# Designing a minibinder for the bacteriocin immunity protein of *Pediococcus stilesii*

Target sequence: MSIKQYHEREQQLLQTINTILTKNISADERAILKNAQEELMRSVYFPSVTGELQGALTPLAVGGHLSKDVADLYTLLLNPQLMNHHLGEGIIMSWGNLFK

Starting binder: DIEILLKLLKEIKKEAKDDPENALKLLIKANSILVSIIKNNPDDSDEFKDKLKEVIIKYQKVKAYLIKILEEKKKKKKKKKS

This is the structural model for those sequences.
């Protein structure tokens, strides 16, 4: 099966989440990231996963309760260039380039 | 900086239908400003946090609106691919 052709951005986000889950983050952050992890593993529609993740993290961002690694992820989720990659026109930087 | 961001969001909303490509360029600029505010957190006051909450919500609404417009234009382009 050619999972890579459907899921390069999904795999990159999943790997990022898996890494952050190994770190010392709050219980609220952990619960939010675990939900996103499970949705990505079940191949839930990517814009739904990122939208839910972004929406759940916003109260923590406003309150100043995001750990550094979660804050970095949150600001990547806000990036319209990543969402435009979902729209399929080819000048948009991939998730992989943002982490390099 | 929040005030600059709010002005950009108004302009993006205004231009989204007529010039969505320019609106997207402005949204990318707005994103850069918002990221700087969130990561640097220059003010810990309740007033600043309330303004930050407002601008994040408006940013998300304007982003969703522009993405919807861009998706509708992409549907028209699909006629060329089929």

All structures and binding outcomes here come from prediction rather than experiment.

## I38F

What happens when the binder's Ile38, which rests against the target's Tyr74 and Thr75, becomes phenylalanine?

The predicted effect is negative, and the starting design remains the baseline. The variant cannot be placed on the target with confidence. A rigid aromatic ring may be too bulky for this spot.

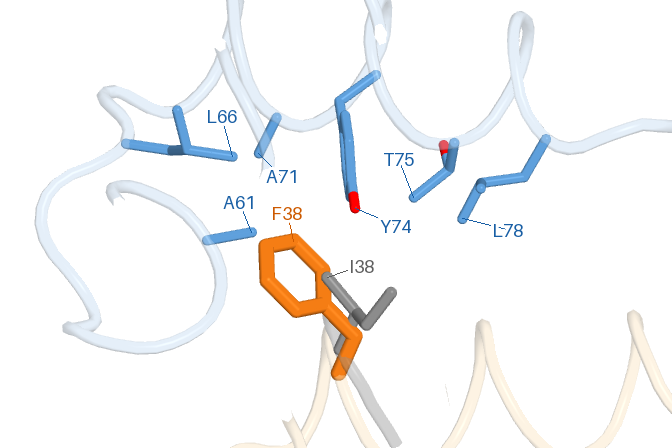
I38F overlaid on the earlier pose near target Tyr74 and Thr75, with the old side chain gray, the new one orange and target residues blue. The close-ups each come from a single predicted structure, whose polar contacts are dashed; the discussion ignores those that don't recur across predictions.

## E71L

The binder's Glu71 hydrogen-bonds to the target's His86. How does leucine fare in its place?

This substitution has a negative predicted effect and is dropped. No reliable binding arrangement emerges. Leucine's side chain cannot hydrogen-bond, so the site probably needs a polar partner.

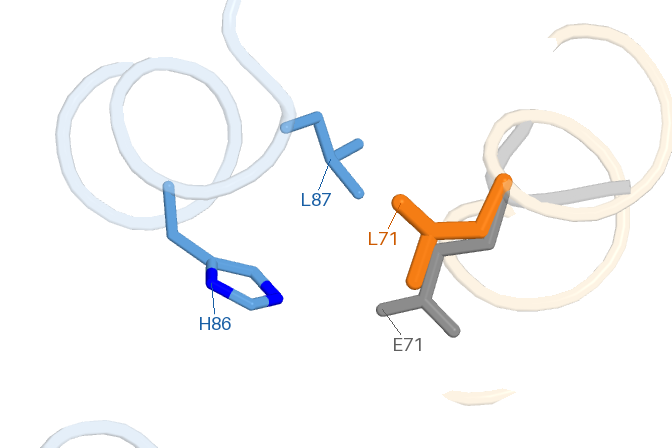
E71L overlaid on the earlier pose, with target His86 and Leu87.

## L24Y

What does tyrosine do at binder position 24, where leucine only grazes the target's Pro80?

The predicted effect is positive, making this the new baseline. Tyr24 hydrogen-bonds to target Asn84 and lies against Asn84 and Leu87, while binder Leu52 gains contact with target Val62. The longer, hydroxyl-tipped ring seems to reach surface that leucine misses.

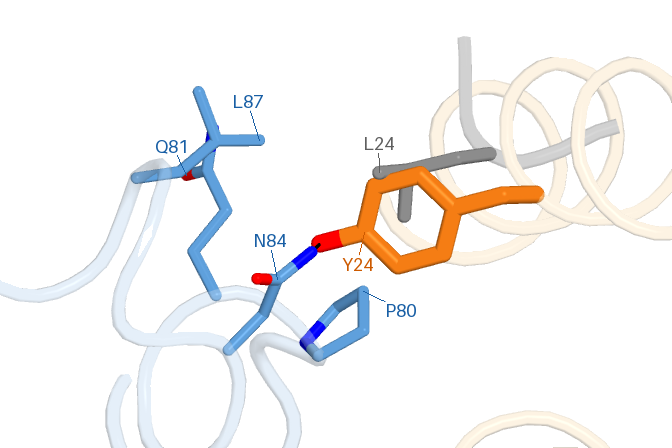
L24Y with target Pro80, Gln81, Asn84 and Leu87.

## V35L

Binder Val35 sits against target Thr75. What comes of lengthening it to leucine?

The round's predicted effect is negative, so valine stays. Leu35 touches target Leu78 as well as Thr75, but binder Ile38 loses target Tyr74 and binder Lys53 loses target Val62. The extra bulk may nudge neighboring contacts apart.

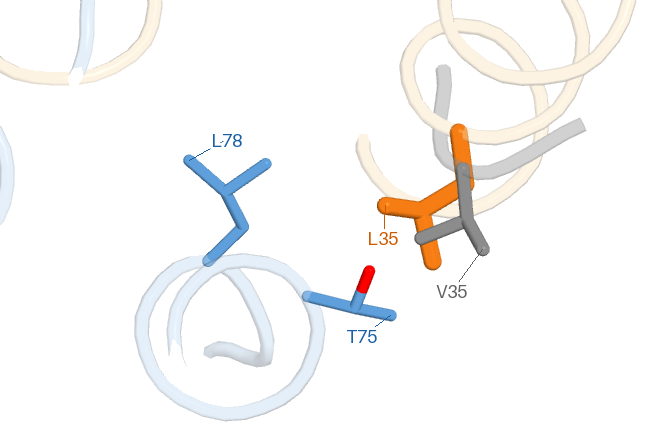
V35L with target Thr75 and Leu78.

## I38L

In the baseline, binder Ile38 leans on target Tyr74. Does its isomer leucine make a difference?

It does: the predicted effect is positive, and Leu38 is carried forward. It touches the same tyrosine, so the contacts alone do not explain the gain. Branching farther from the backbone may improve the fit without adding phenylalanine's bulk.

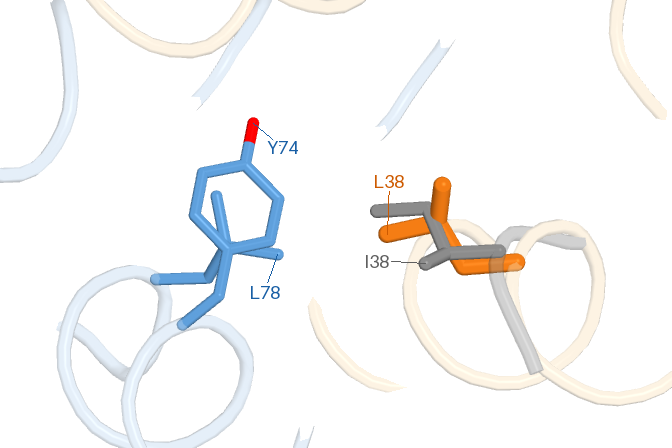
I38L with target Tyr74 and Leu78.

## V35L + I56L + L70I

Binder Val35, Ile56 and Leu70 meet target Thr75, Thr58 and His86, respectively. What if the first two become leucine and the third isoleucine?

Together they have a negative predicted effect, and none is kept. Leu35 retains Thr75 and Leu56 adds target Tyr74 and Leu78, but Ile70 has no lasting contact. The binder shifts: its Lys63 trades a hydrogen bond to the target's Leu78 backbone for one to Gln54, and its Ile28 and Leu38 lose target Pro80 and Tyr74. V35L is unfavorable alone and may contribute, but the other substitutions cannot be judged separately.

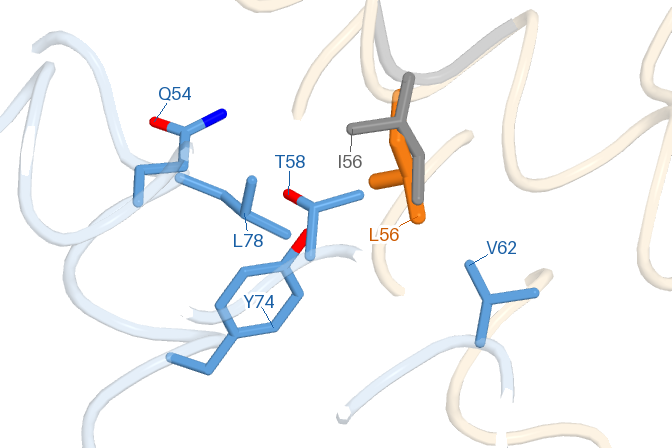
I56L with target Gln54, Thr58, Val62, Tyr74 and Leu78.

## Y24E

Binder Tyr24 both hydrogen-bonds to target Asn84 and nestles against it. How does glutamate compare?

Tyrosine stays, because the predicted effect is negative. Glu24 keeps the hydrogen bond but not the packing, and binder Ile28 loses target Pro80. Hydrogen bonds elsewhere rearrange, with both gains and losses. The ring's surface therefore appears to matter, beyond its polar tip.

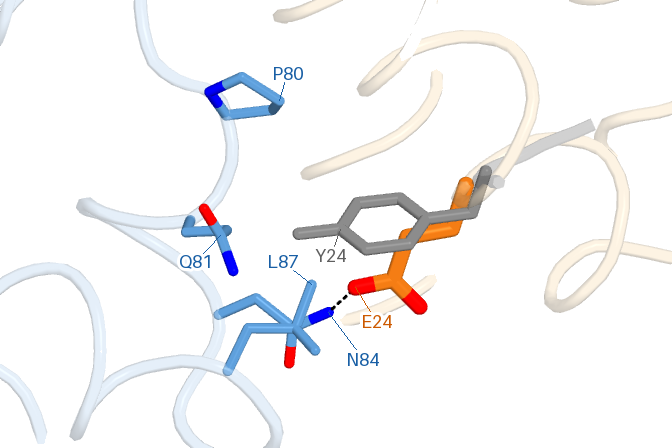
Y24E with target Pro80, Gln81, Asn84 and Leu87.

## D1G + E3A + K74E

Binder Asp1 and Glu3 have no regular target contact, while binder Lys74 lies against target His86. What follows from changing them to glycine, alanine and glutamate?

The combined predicted effect is positive, and all three enter the baseline. Gly1 and Ala3 remain off the interface, Glu74 only brushes His86, and binder Gln60 loses its hydrogen bond to target Gln54. These contacts do not account for the gain. Redistributed charge might, though no single substitution can be credited.

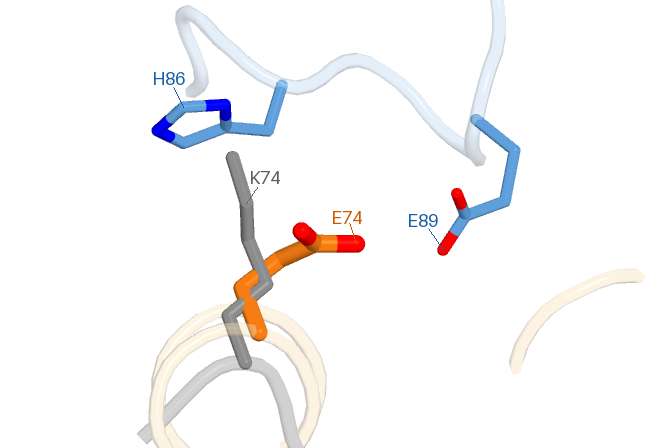
K74E with target His86 and Glu89, the old binder overlaid on the new pose.

## K63G

Binder Lys63 hydrogen-bonds to the backbone of target Leu77 and Leu78 and rests on Pro80. What happens with glycine, which has no side chain?

The predicted effect is strongly negative, and lysine is retained. Gly63 makes no lasting contact and the binder moves. Its Tyr24 and Ile28 leave target Pro80 and its Ile67 leaves target Met83, although its Gln60 bonds to target Gln54 again. Lysine's amino group probably anchors the binder to backbone carbonyls at the end of a target helix.

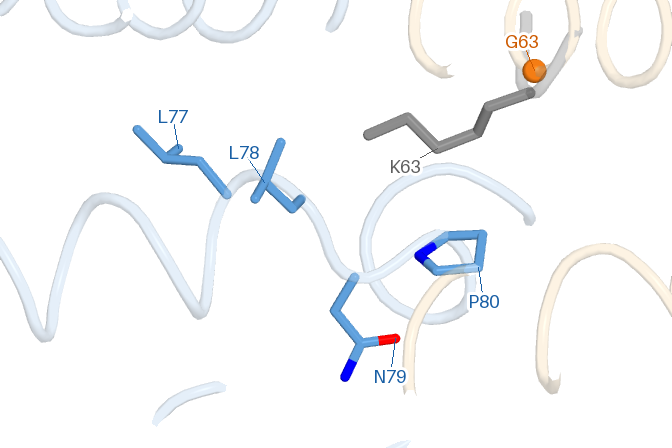
K63G with target Leu77, Leu78, Asn79 and Pro80.

## L34Y

Binder Leu34 makes a hydrophobic contact with target Leu78. How does tyrosine fare here?

Its predicted effect is sharply negative, leaving the baseline unchanged. The variant finds no dependable position on the target. A large ring with a polar tip likely crowds this leucine-against-leucine contact.

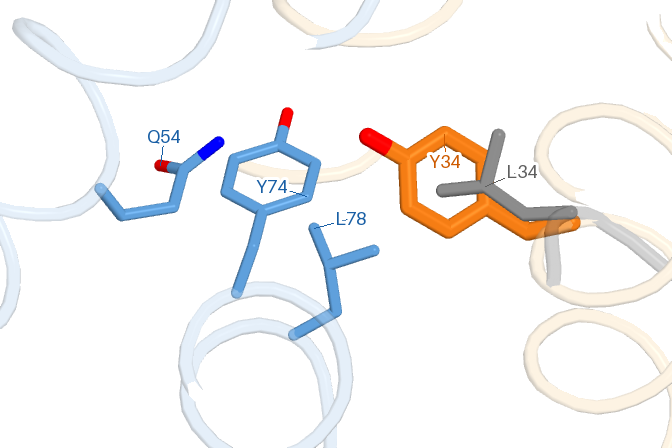
L34Y overlaid on the earlier pose, with target Gln54, Tyr74 and Leu78.

## Y24L + L27Y + Q60R

Binder Tyr24 touches target Pro80 and Leu87, binder Leu27 also meets Pro80, and binder Gln60 lies against target Gln54. What do leucine, tyrosine and arginine do in their respective places?

The set is discarded after a strongly negative predicted effect. The modelled complex is too uncertain to read contacts from. Undoing the favorable L24Y plausibly contributes, and larger residues at 27 and 60 may add crowding.

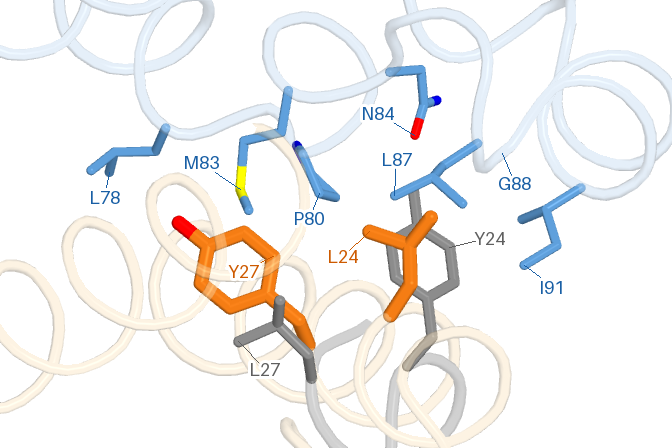
Y24L + L27Y with target residues including Pro80, Met83, Asn84 and Leu87.

## I28Y + E74K

Binder Ile28 sits on target Pro80 and Gln81, and binder Glu74 skims target His86. What if they become tyrosine and lysine?

The predicted effect is negative by a wide margin, so neither is adopted. Yet Tyr28 keeps both contacts and hydrogen-bonds to Gln81, binder Tyr24 bonds to the Pro80 backbone, and Lys74 grazes target His86 and Leu87. The contacts leave the decline unexplained, and either substitution could be responsible. Extra hydrogen bonds do not guarantee a better prediction.

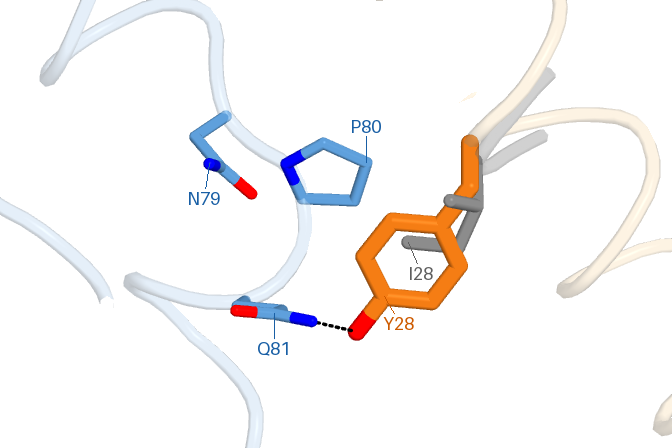
I28Y with target Asn79, Pro80 and Gln81.

## E74R

What does arginine do in place of binder Glu74, with its light touch on target His86?

A negative predicted effect keeps glutamate in the baseline. Arg74 lies more fully against His86, but binder Ile28 loses target Pro80 and binder Glu71 loses a hydrogen bond to target Tyr6. Positive charge may be unwelcome here, which would also fit both rounds that swap lysine and glutamate.

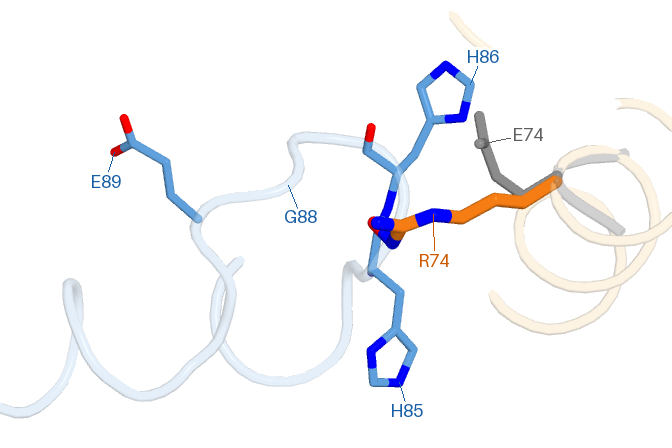
E74R with target His85, His86, Gly88 and Glu89.

## E21I + Y24K + L52H

Binder Glu21 has no consistent target contact, Tyr24 meets target Pro80 and Leu87, and Leu52 meets target Val62. How do isoleucine, lysine and histidine fare at these respective positions?

Their predicted effect is heavily negative, and the baseline stands. No trustworthy complex results. Losing the ring at 24 and putting a polar residue against Val62 could both hurt, but the round cannot separate the causes.

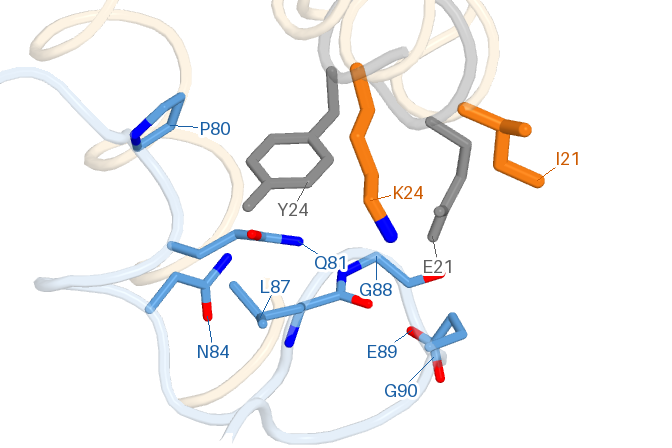
Y24K + E21I overlaid on the earlier pose, with target residues including Pro80, Asn84 and Leu87.

## K63I

What happens if isoleucine replaces binder Lys63, which bonds to the backbone of target Leu77 and Leu78 and touches Pro80?

The predicted effect is large and negative, so Lys63 remains. The binder's placement becomes uncertain. Isoleucine offers hydrophobic surface but, like glycine, lacks a side-chain hydrogen-bond donor, suggesting that lysine's reach and amino group are what count.

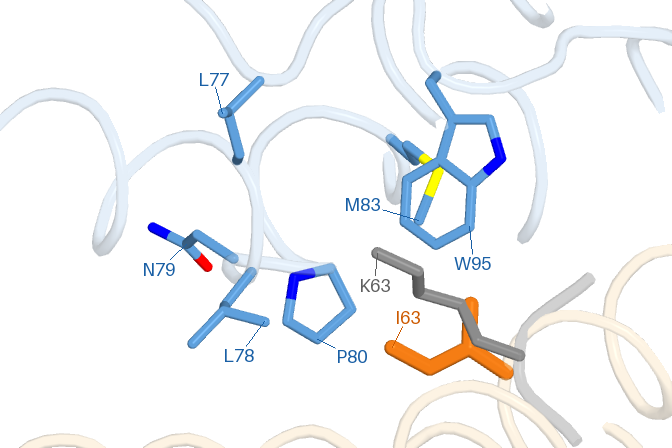
K63I with target residues including Leu77, Leu78 and Pro80.

## S32K + P42S

Neither binder Ser32, in the second helix, nor Pro42, in a loop, regularly touches the target. What comes of changing them to lysine and serine?

The pair has a positive predicted effect and joins the baseline. Both new residues stay off the interface, so contacts offer no explanation. Lysine favors helices more than serine does, and removing proline frees the loop, so the benefit may lie in the binder's own fold.

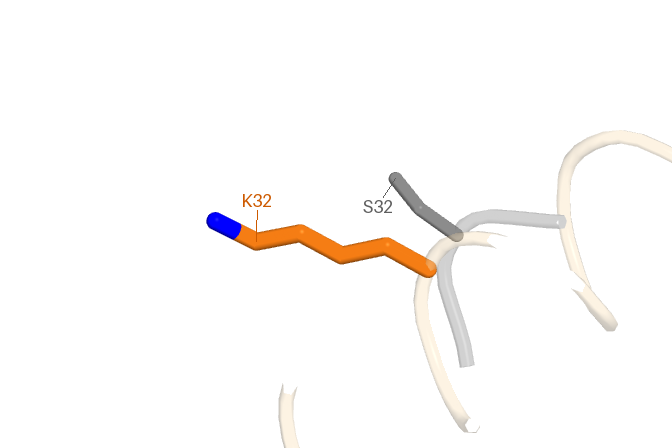
S32K, with no target residue close enough to be drawn.

## I28V

Binder Ile28 lies across target Pro80 and Gln81. What does shortening it to valine do?

The predicted effect is about neutral, and the baseline keeps isoleucine. Val28 holds only Gln81, which binder Tyr24 now touches too. That new contact may offset the loss of Pro80.

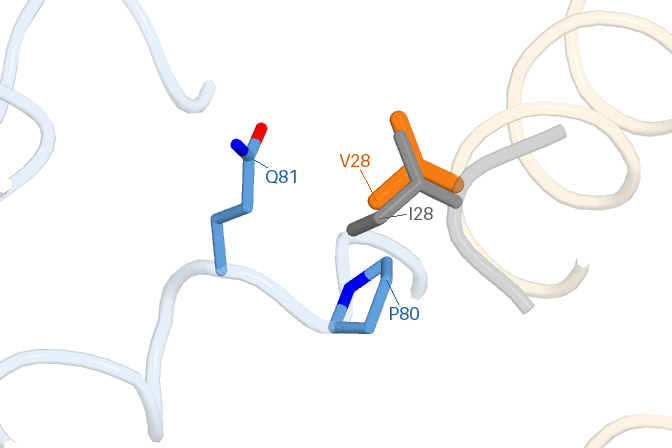
I28V with target Pro80 and Gln81.

## What this target wants from a binder

The best design carries D1G + E3A + L24Y + S32K + I38L + P42S + K74E. It is predicted to be far better than the start, with a confidently modelled interface.

Final binder: GIAILLKLLKEIKKEAKDDPENAYKLLIKANKILVSILKNNSDDSDEFKDKLKEVIIKYQKVKAYLIKILEEKEKKKKKKKS

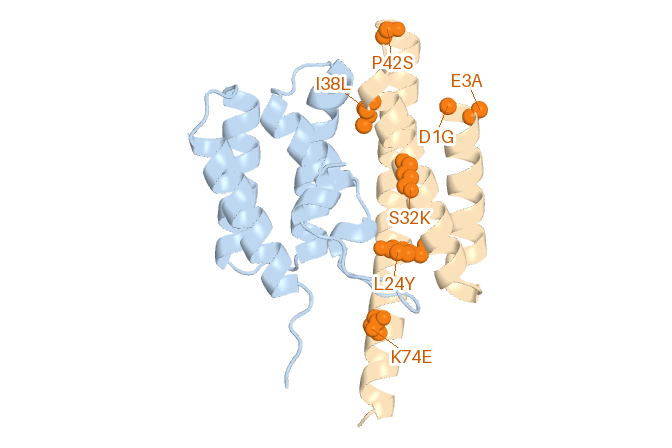
The final complex, with the target pale blue, the binder pale orange and side chains that differ from the start as orange spheres.

The predictions favor a binder that grips the target's Leu77 to Pro80 stretch. Binder Lys63 hydrogen-bonds to the backbone there, joined by Asn31 and Tyr59, which are never varied. Around them, medium-sized aliphatic side chains fit: binder Leu27 and Ile28 on target Pro80, Leu34 on Leu78, Val35 on Thr75 and Leu38 on Tyr74. Binder Leu52, Ile56 and Ile67 extend this surface to target Val62, Thr58 and Met83.

Toward the edge, the predictions favor tyrosine at binder position 24, against target Leu87, and glutamate at 71, which in the final model hydrogen-bonds to target Tyr6 and Tyr45. At binder position 74, glutamate is preferred to arginine.

They argue against aromatic rings at binder positions 34 and 38, extra bulk at 35, and giving up the hydrogen-bonding side chains at 63 and 71. Positions away from the interface also appear worth varying.